Swapping side chains in a minibinder against a family 25 glycosyltransferase

The target was a family 25 glycosyltransferase (LPS biosynthesis protein) from Hyphomicrobiales, or possibly one domain of it.

Target sequence: MIDADRNVPVHIINLDRDAERLKTFMHRNDFLQVVRPDAVEGRNLDRDELARTGMIHRDLRYTNPALGNAHSHVGLWTKAADEDVCVTIAEDDAIFSRDFHAGARAVLDALPSDWDVVLWGVNFDAFLWLEVVEGVRCKLQFEQDDLRARVAEFRDRAGLNVPLRLRHSFGVMAYTVSALGARNLMKICLPLSNQLIGFPGYGVVIENNTIDAAMNAAYPSLKAFVCIPPLAISENRHESSTIQGAK

Starting 66-residue binder: MKKIENVLARGEFEFKGKKYALIIAFDKEKNEVVQYLVPIEEIPEELKEKFEFEVDENGFLVLKKK

The predicted pose of the binder on its target:
């Protein structure tokens, strides 16, 4: 008997060589309908072709893994735009709440009709800058050690999830993009460049070195939202090393 | 007012010249993640109009979706 809550597919970003990561993801998130698009390892991507077609500037300093990851995200944005559908996207280290389908439905129903993107989870090792009400900004800090210790409780929890307006965030472990949002993300983020990205509440300027940094620069120009409390987390055991690794 | 336990996230903001905290916490008895807005006695009507509130068994205002 197929539960209607299982008919919202999650597109996982996962390489063929990462079969064990896929198995772990499927085990942890066995209540999801999962779709795995084909992915190209970054070292096998033709950077001259990507520059010619407008995905990247020719001098982009993304590492090959970061480029492969970005290529996978952009491919799914292209799918959302071309098919005129919402697409739910997850990286293969995401851990979803078992309440995801009900919580996500409640959040999506609360959005304005022209919404662009909703983050289901963020990097909880970093600050999350959001608005409590229009124009009233709040910098949210997670208790990262406590949250990591409570992954099982997080997965099994219930509660009320609401969308709050997103200003700045790191991490894109799980999100839904509308067809409009996918077009807007591509218009703003592409071609990917070595731009410097400010994060006002953090006091840091970083070079764009990953797709989540590029998206962070775009959020103020989008109707972007974050699900509070989150519906997805990861066991990221390193501080914001992806962001710091851009040096 | 009891101390909010099992805090998972905290943010501060200012609205109309007063400081507030948004607190996300885990309620172990209900196995729920809940959201609080403090200080409870000074919540402006604009925030009350935007969000529905309940008072939990510990006396905290818990934000609810309207």
């Amino acid at each position: 008997m197929i539960d209607a809550d299982r008919n919202v597919p999650v597109h996982i970003i996962n390489l063929d060589r990462d079969a064990e990561r896929l198995k772990t993801f499927m085990h942890r998130n066995d209540f999801l309908q999962v779709v795995r698009p084909d992915a190209v390892e970054g070292r096998n991507l033709d950077r001259d072709e990507l520059a010619r077609t407008g995905m990247i500037h020719r001098d982009l300093r993304y590492t090959n893994p970061a480029l492969g990851n970005a290529h996978s995200h952009v491919g799914l944005w292209t799918k959302a735009a071309d098919e005129d559908v919402c697409v739910t996207i997850a990286e293969d280290d995401a851990i979803f709440s078992r309440d995801f389908h009900a919580g996500a439905r409640a959040v999506l129903d609360a959005l304005p009709s022209d919404w662009d993107v909703v983050l289901w989870g963020v990097n909880f090792d970093a600050f999350l800058w959001l608005e409590v009400v229009e124009g009233v900004r709040c910098k949210l800090q997670f208790e990262q050690d406590d949250l990591r210790a409570r992954v099982a409780e997080f997965r099994d929890r219930a509660g009320l999830n609401v969308p709050l307006r997103l200003r700045h965030s790191f991490g894109v472990m799980a999100y839904t993009v509308s067809a409009l949002g996918a077009r807007n993300l591509m218009k703003i983020c592409l071609p990917l460049s070595n731009q410097l990205i400010g994060f006002p509440g953090y006091g840091v300027v970083i070079e764009n070195n990953t797709i989540d940094a590029a998206m962070n620069a775009a959020y103020p120009s989008l109707k972007a939202f974050v699900c509070i409390p989150p519906l997805a987390i990861s066991e990221n055991r390193h501080e914001s090393s992806t962001i710091q690794g851009a040096k | 007012m009891k101390k909010i336990e099992n805090v998972l996230a905290r943010g501060e903001f200012e609205f109309k010249g007063k400081k507030y905290a948004l607190i996300i916490a885990f309620d172990k008895e209900k196995n729920e993640v809940v959201q609080y807005l403090v200080p409870i006695e000074e919540i402006p009507e604009e925030l009350k109009e935007k969000f529905e509130f309940e008072v939990d068994e510990n006396g905290f205002l818990v934000l609810k979706k309207k």

Every structure and outcome here reflects a computed view of the interface, and none was measured in a lab.

The first variant combined G11L and F13S in the binder's first strand. G11 grazed target C138, K139 and L140, while F13 rested on target V132, V136 and C138. The pair made for a worse predicted binder and was dropped. It could not be placed confidently on the target. Serine may have left a hydrophobic patch uncovered, or leucine may have crowded the site.

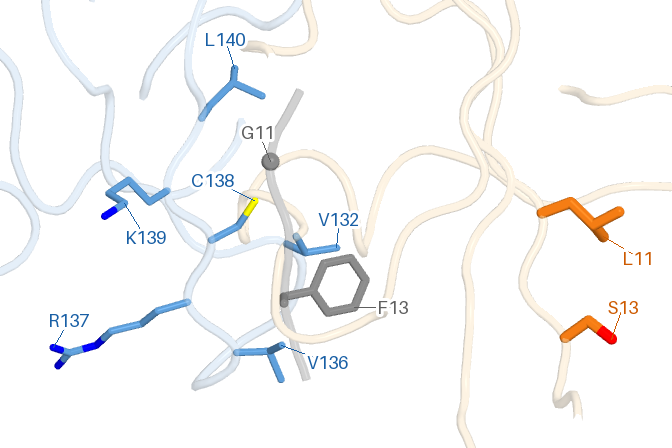
G11L and F13S laid onto the earlier pose, with old side chains gray, new ones orange, and target residues including V132, V136 and C138 blue. Here and below, any dashes link polar atoms that lie close in one sampled model; the text follows the consensus of the predictions, so the two can differ.

Next came Q35A and F53M. Q35, in the third strand, hydrogen-bonded to the backbone of target I228 and lay against I228 and P229; loop residue F53 had no steady partner. This form was predicted to grip more tightly and became the working design. A35 kept the P229 contact, M53 found no partner, and binder L22 gained target L130. A small nonpolar residue may suit position 35, but neither swap was tested alone.

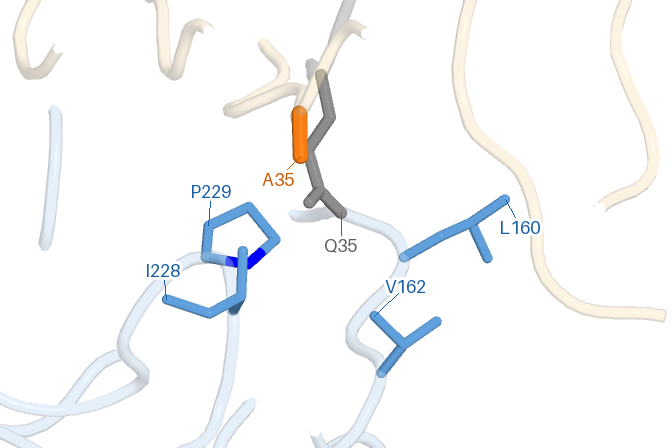
Q35A beside target I228 and P229.

A9Y and F15M altered the first strand, where A9 sat against target L140 and F142, and F15 against target V133 and V136. Together they greatly weakened predicted binding and were discarded. No reliable pose emerged. Tyrosine was plausibly too large for alanine's space, although losing the F15 ring could also have mattered.

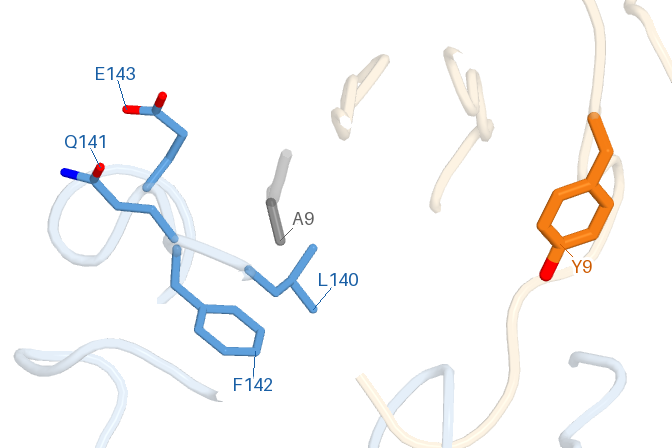
A9Y laid onto the earlier pose, near target L140 and F142.

F13Y and E14W replaced the ring on target V132, V136 and C138 and a glutamate that only brushed V136. They made for a much worse modelled binder and were not kept. The binder's placement was again uncertain. Burying a hydroxyl in a nonpolar patch may have been costly, as may accommodating tryptophan.

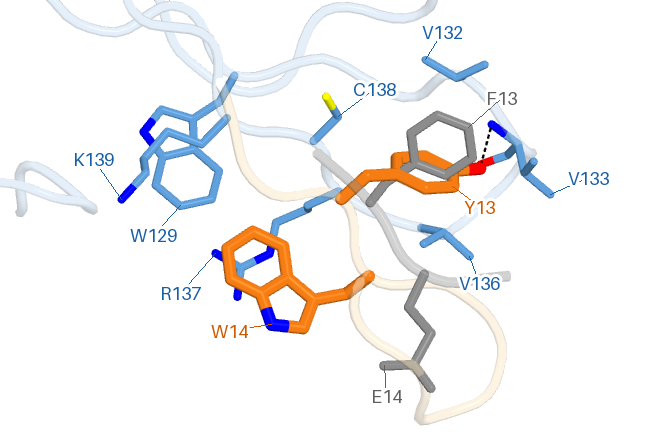
F13Y and E14W with target V132, V136 and C138.

F51L changed a loop residue in glancing contact with target V132, V133 and L164. The leucine form was predicted to grip far more tightly and became the working design. L51 settled on V132 and V133, binder M53 reached target V162 and L164, and binder L63 reached target A106. Binder K28 also no longer lay near the like-charged target R150. The smaller side chain probably let this whole region seat better.

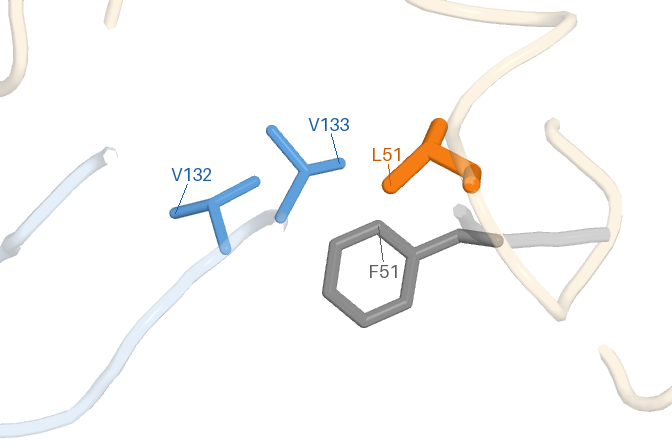
F51L near target V132 and V133, with the old binder laid onto the new pose.

F26L removed a second-strand ring that lay against target R150, E153 and R157. It sharply weakened predicted binding and was rejected. L26 retained only R150, suggesting that a broad aromatic face covered these long charged side chains better than leucine could.

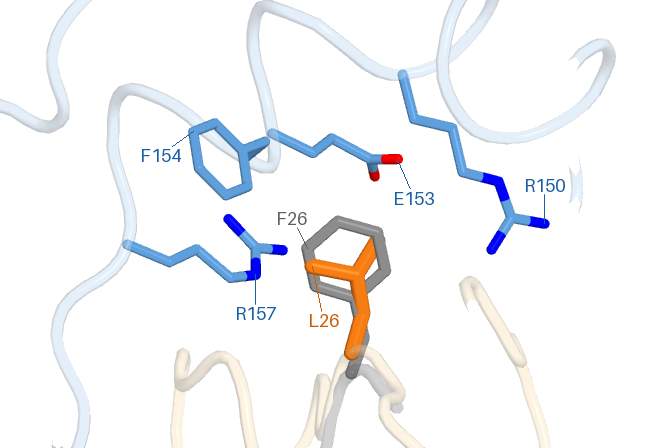
F26L among target R150, E153 and R157.

K30Q replaced a loop lysine with no lasting target contact. It made for a far worse predicted binder, so lysine stayed. Q30 had no partner either, yet binder M53 lost target V162 and L164, and binder L63 lost target A106. The local contacts did not explain these distant losses.

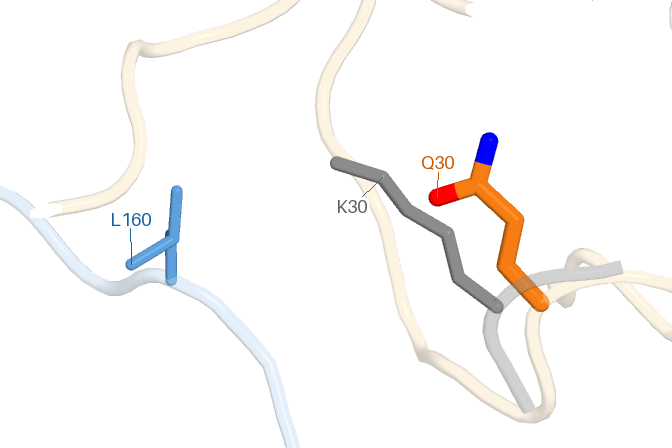
K30Q with target L160.

K30D changed the same lysine, alongside N31Y, which replaced an asparagine hydrogen-bonded to target R157. This form was expected to grip much less tightly and was set aside. Y31 lay against target E153, D156 and R157 without the hydrogen bond. Binder L22 lost target L130, binder M53 lost its partners, and binder K28 came near target R150 again. Since K30Q had also fared badly, tyrosine was not necessarily at fault.

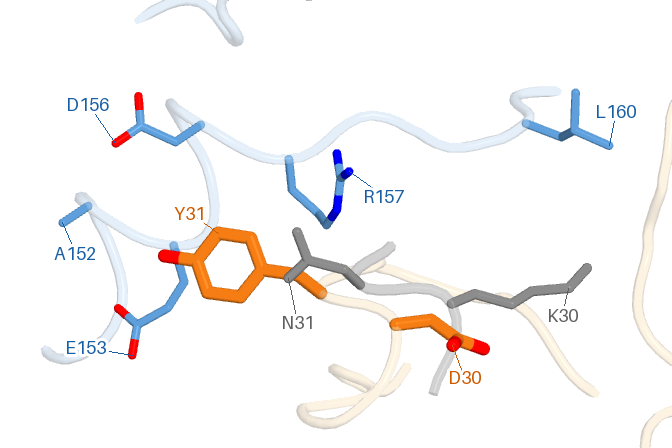
K30D and N31Y with target E153, D156, R157 and L160.

F26W and E32K followed. F26 touched target R150, E153 and R157, and E32 touched target A158 and G159. The swaps improved predicted binding, and both entered the working design. W26 rested on R157 alone and K32 on target L160, while binder A35 lost target P229. The larger ring may have suited arginine, and lysine's hydrocarbon stem may have suited leucine, but their contributions could not be separated.

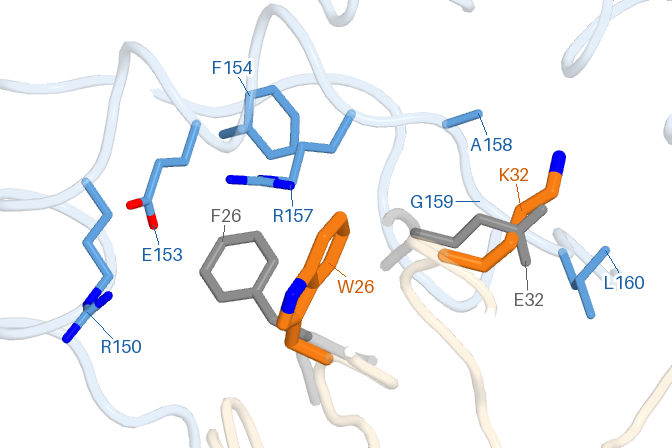
F26W and E32K with target R150, E153 and R157 through L160.

K50A shortened a helix residue that leaned on target V133. It made for a much worse computed binder and was dropped. A50 still touched V133 and binder K32 gained target G159, but binder V33 lost its backbone hydrogen bond to target A158. The cost may therefore have been indirect.

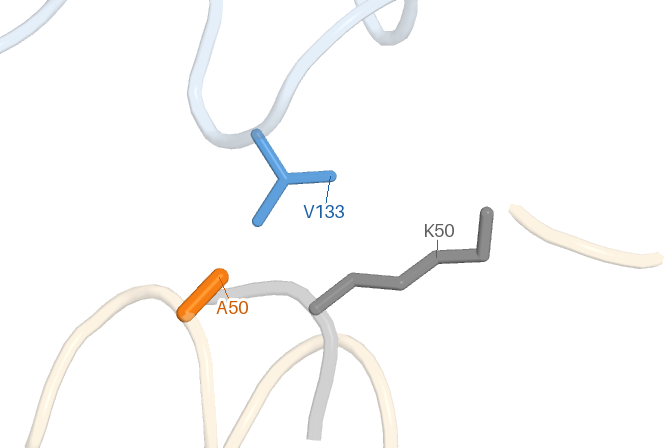
K50A beside target V133.

L37I and K50E changed residues resting on target V132 and V133, respectively. This form was predicted to grip far less tightly and was discarded. I37 only grazed V132, and E50 had no steady contact. Binder F15 gained V133, but binder L47 lost it, and binder F60 lost target L160. Either isoleucine's different branching or the charge reversal could have loosened the cover over the two valines.

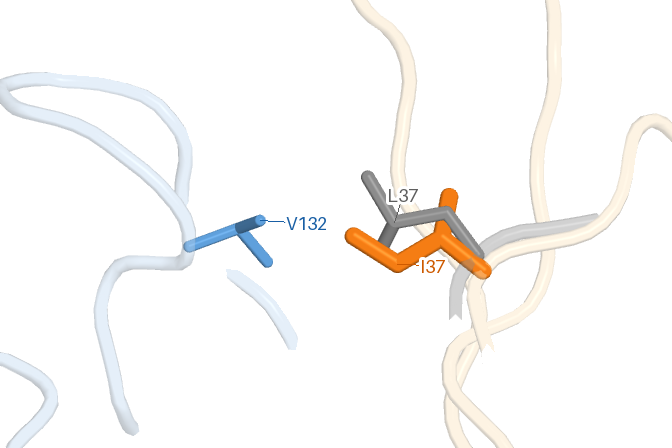
L37I beside target V132.

E12Y replaced a first-strand glutamate that skimmed target R137, C138 and K139. It weakened modelled binding and was not kept. Y12 merely skimmed the same residues, so its ring apparently added little. Binder L37 lost target V132, while binder R10 gained a salt bridge to target E143 and binder A35 regained target P229. New contacts alone did not guarantee a better prediction.

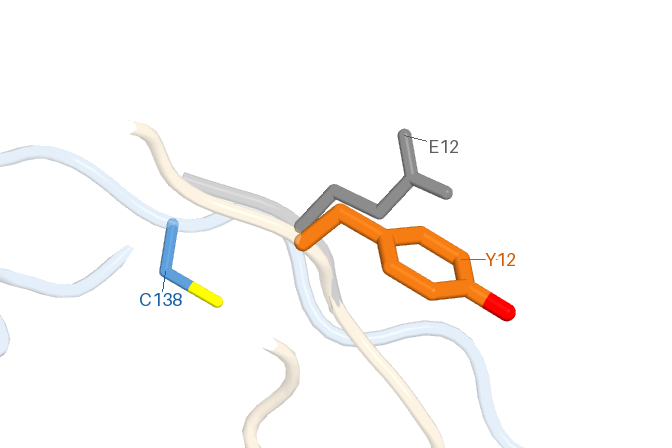
E12Y beside target C138.

N6W and E12D changed two lightly engaged residues, N6 near target R150 and E12 near target R137 through K139. They made for a far worse predicted binder and were rejected. W6 lay against R150 and D12 stayed marginal, but binder L47, K50 and L51 all lost target V133. That loss probably outweighed the tryptophan contact.

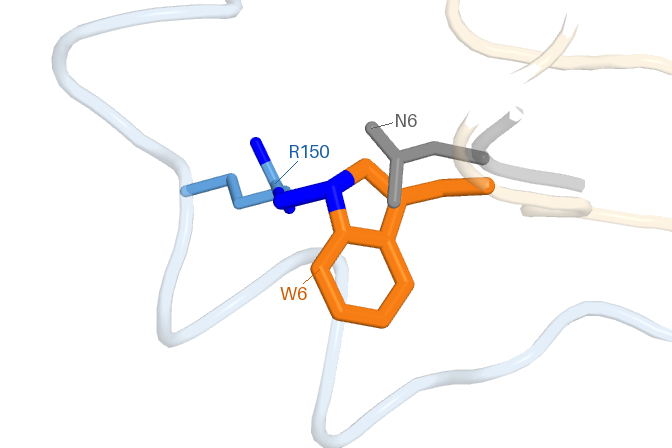
N6W beside target R150.

L51F restored the original ring where leucine now touched target V133. The phenylalanine form was expected to grip much less tightly, so leucine stayed. F51 touched both target V132 and V133, but binder L37, F60 and L61 lost target V132, L160 and V162, respectively. As the forward swap had suggested, bulk here seemed to keep other residues from seating.

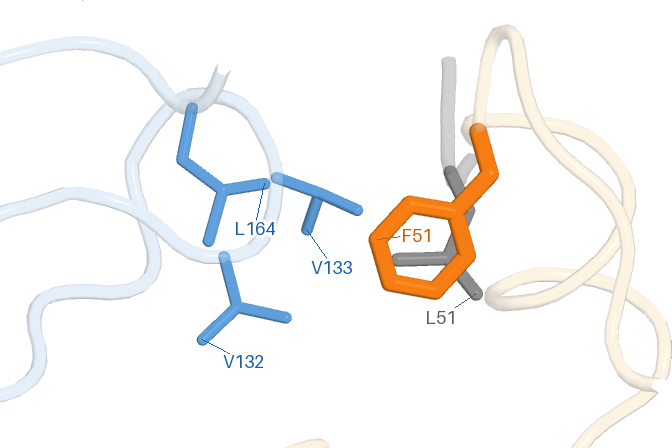
L51F with target V132, V133 and L164.

W26F and K50F replaced the tryptophan on target R157 and the lysine on target V133. They greatly weakened predicted binding and were dropped. F26 touched target E153 and R157, F50 found no steady partner, and binder K32, V33 and V34 all lost their hold on target L160, including a backbone hydrogen bond. Either swap might have displaced the third strand.

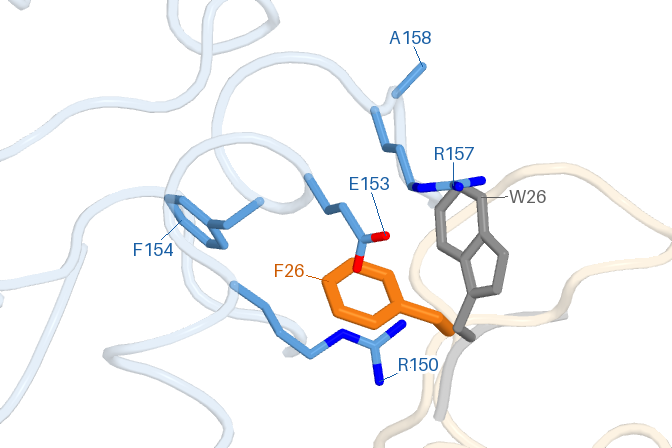
W26F with target E153 and R157.

A9S and V33A changed an alanine against target L140 and F142, and a valine that touched target P229 and made backbone hydrogen bonds with target A158 and L160. They made for a much worse modelled binder and were discarded. No dependable pose was found. Added polarity at position 9 or reduced bulk and strand preference at 33 could have been responsible.

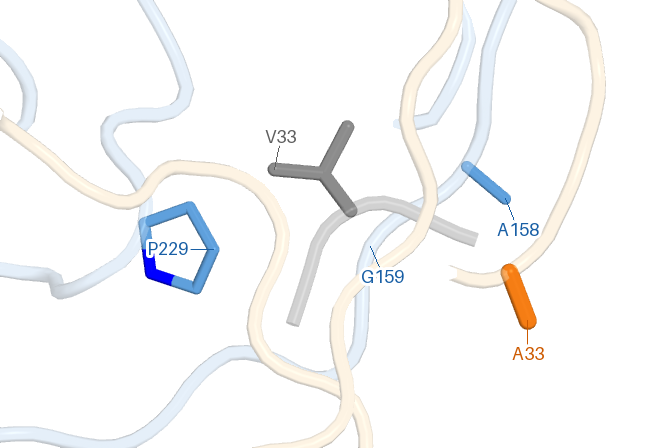
V33A laid onto the earlier pose, near target A158, G159 and P229.

The best design carried F26W, E32K, Q35A, F51L and F53M. It was predicted to bind far better than the start, with a confidently modelled interface.

Final sequence: MKKIENVLARGEFEFKGKKYALIIAWDKEKNKVVAYLVPIEEIPEELKEKLEMEVDENGFLVLKKK

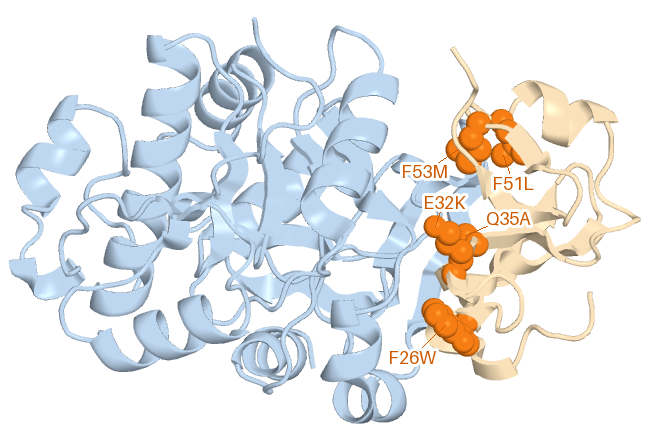
The final complex, with the target pale blue, the binder pale orange and the changed side chains as orange spheres.

The predictions favored a binder anchored by backbone hydrogen bonds, from its L8 and R10 to target E143 and Q141, and from its V33 to target A158 and L160. Around these they favored closely fitted nonpolar side chains: small A9 against target L140 and F142, aromatic F13 over target V132, V136 and C138, and leucines at 37, 47 and 51 over V132 and V133. Target R157 was best served by binder N31 and an aromatic residue at 26. Binder W26 with K32, and A35 with M53, were supported only as pairs.

The clearest things to avoid in the binder were phenylalanine at 51, leucine at 26 and, less severely, tyrosine at 12. Every variant that replaced K30 or K50 was predicted to bind far worse, even though K30 had no steady target contact, and every paired swap involving A9 or F13 left the binder without a reliable placement.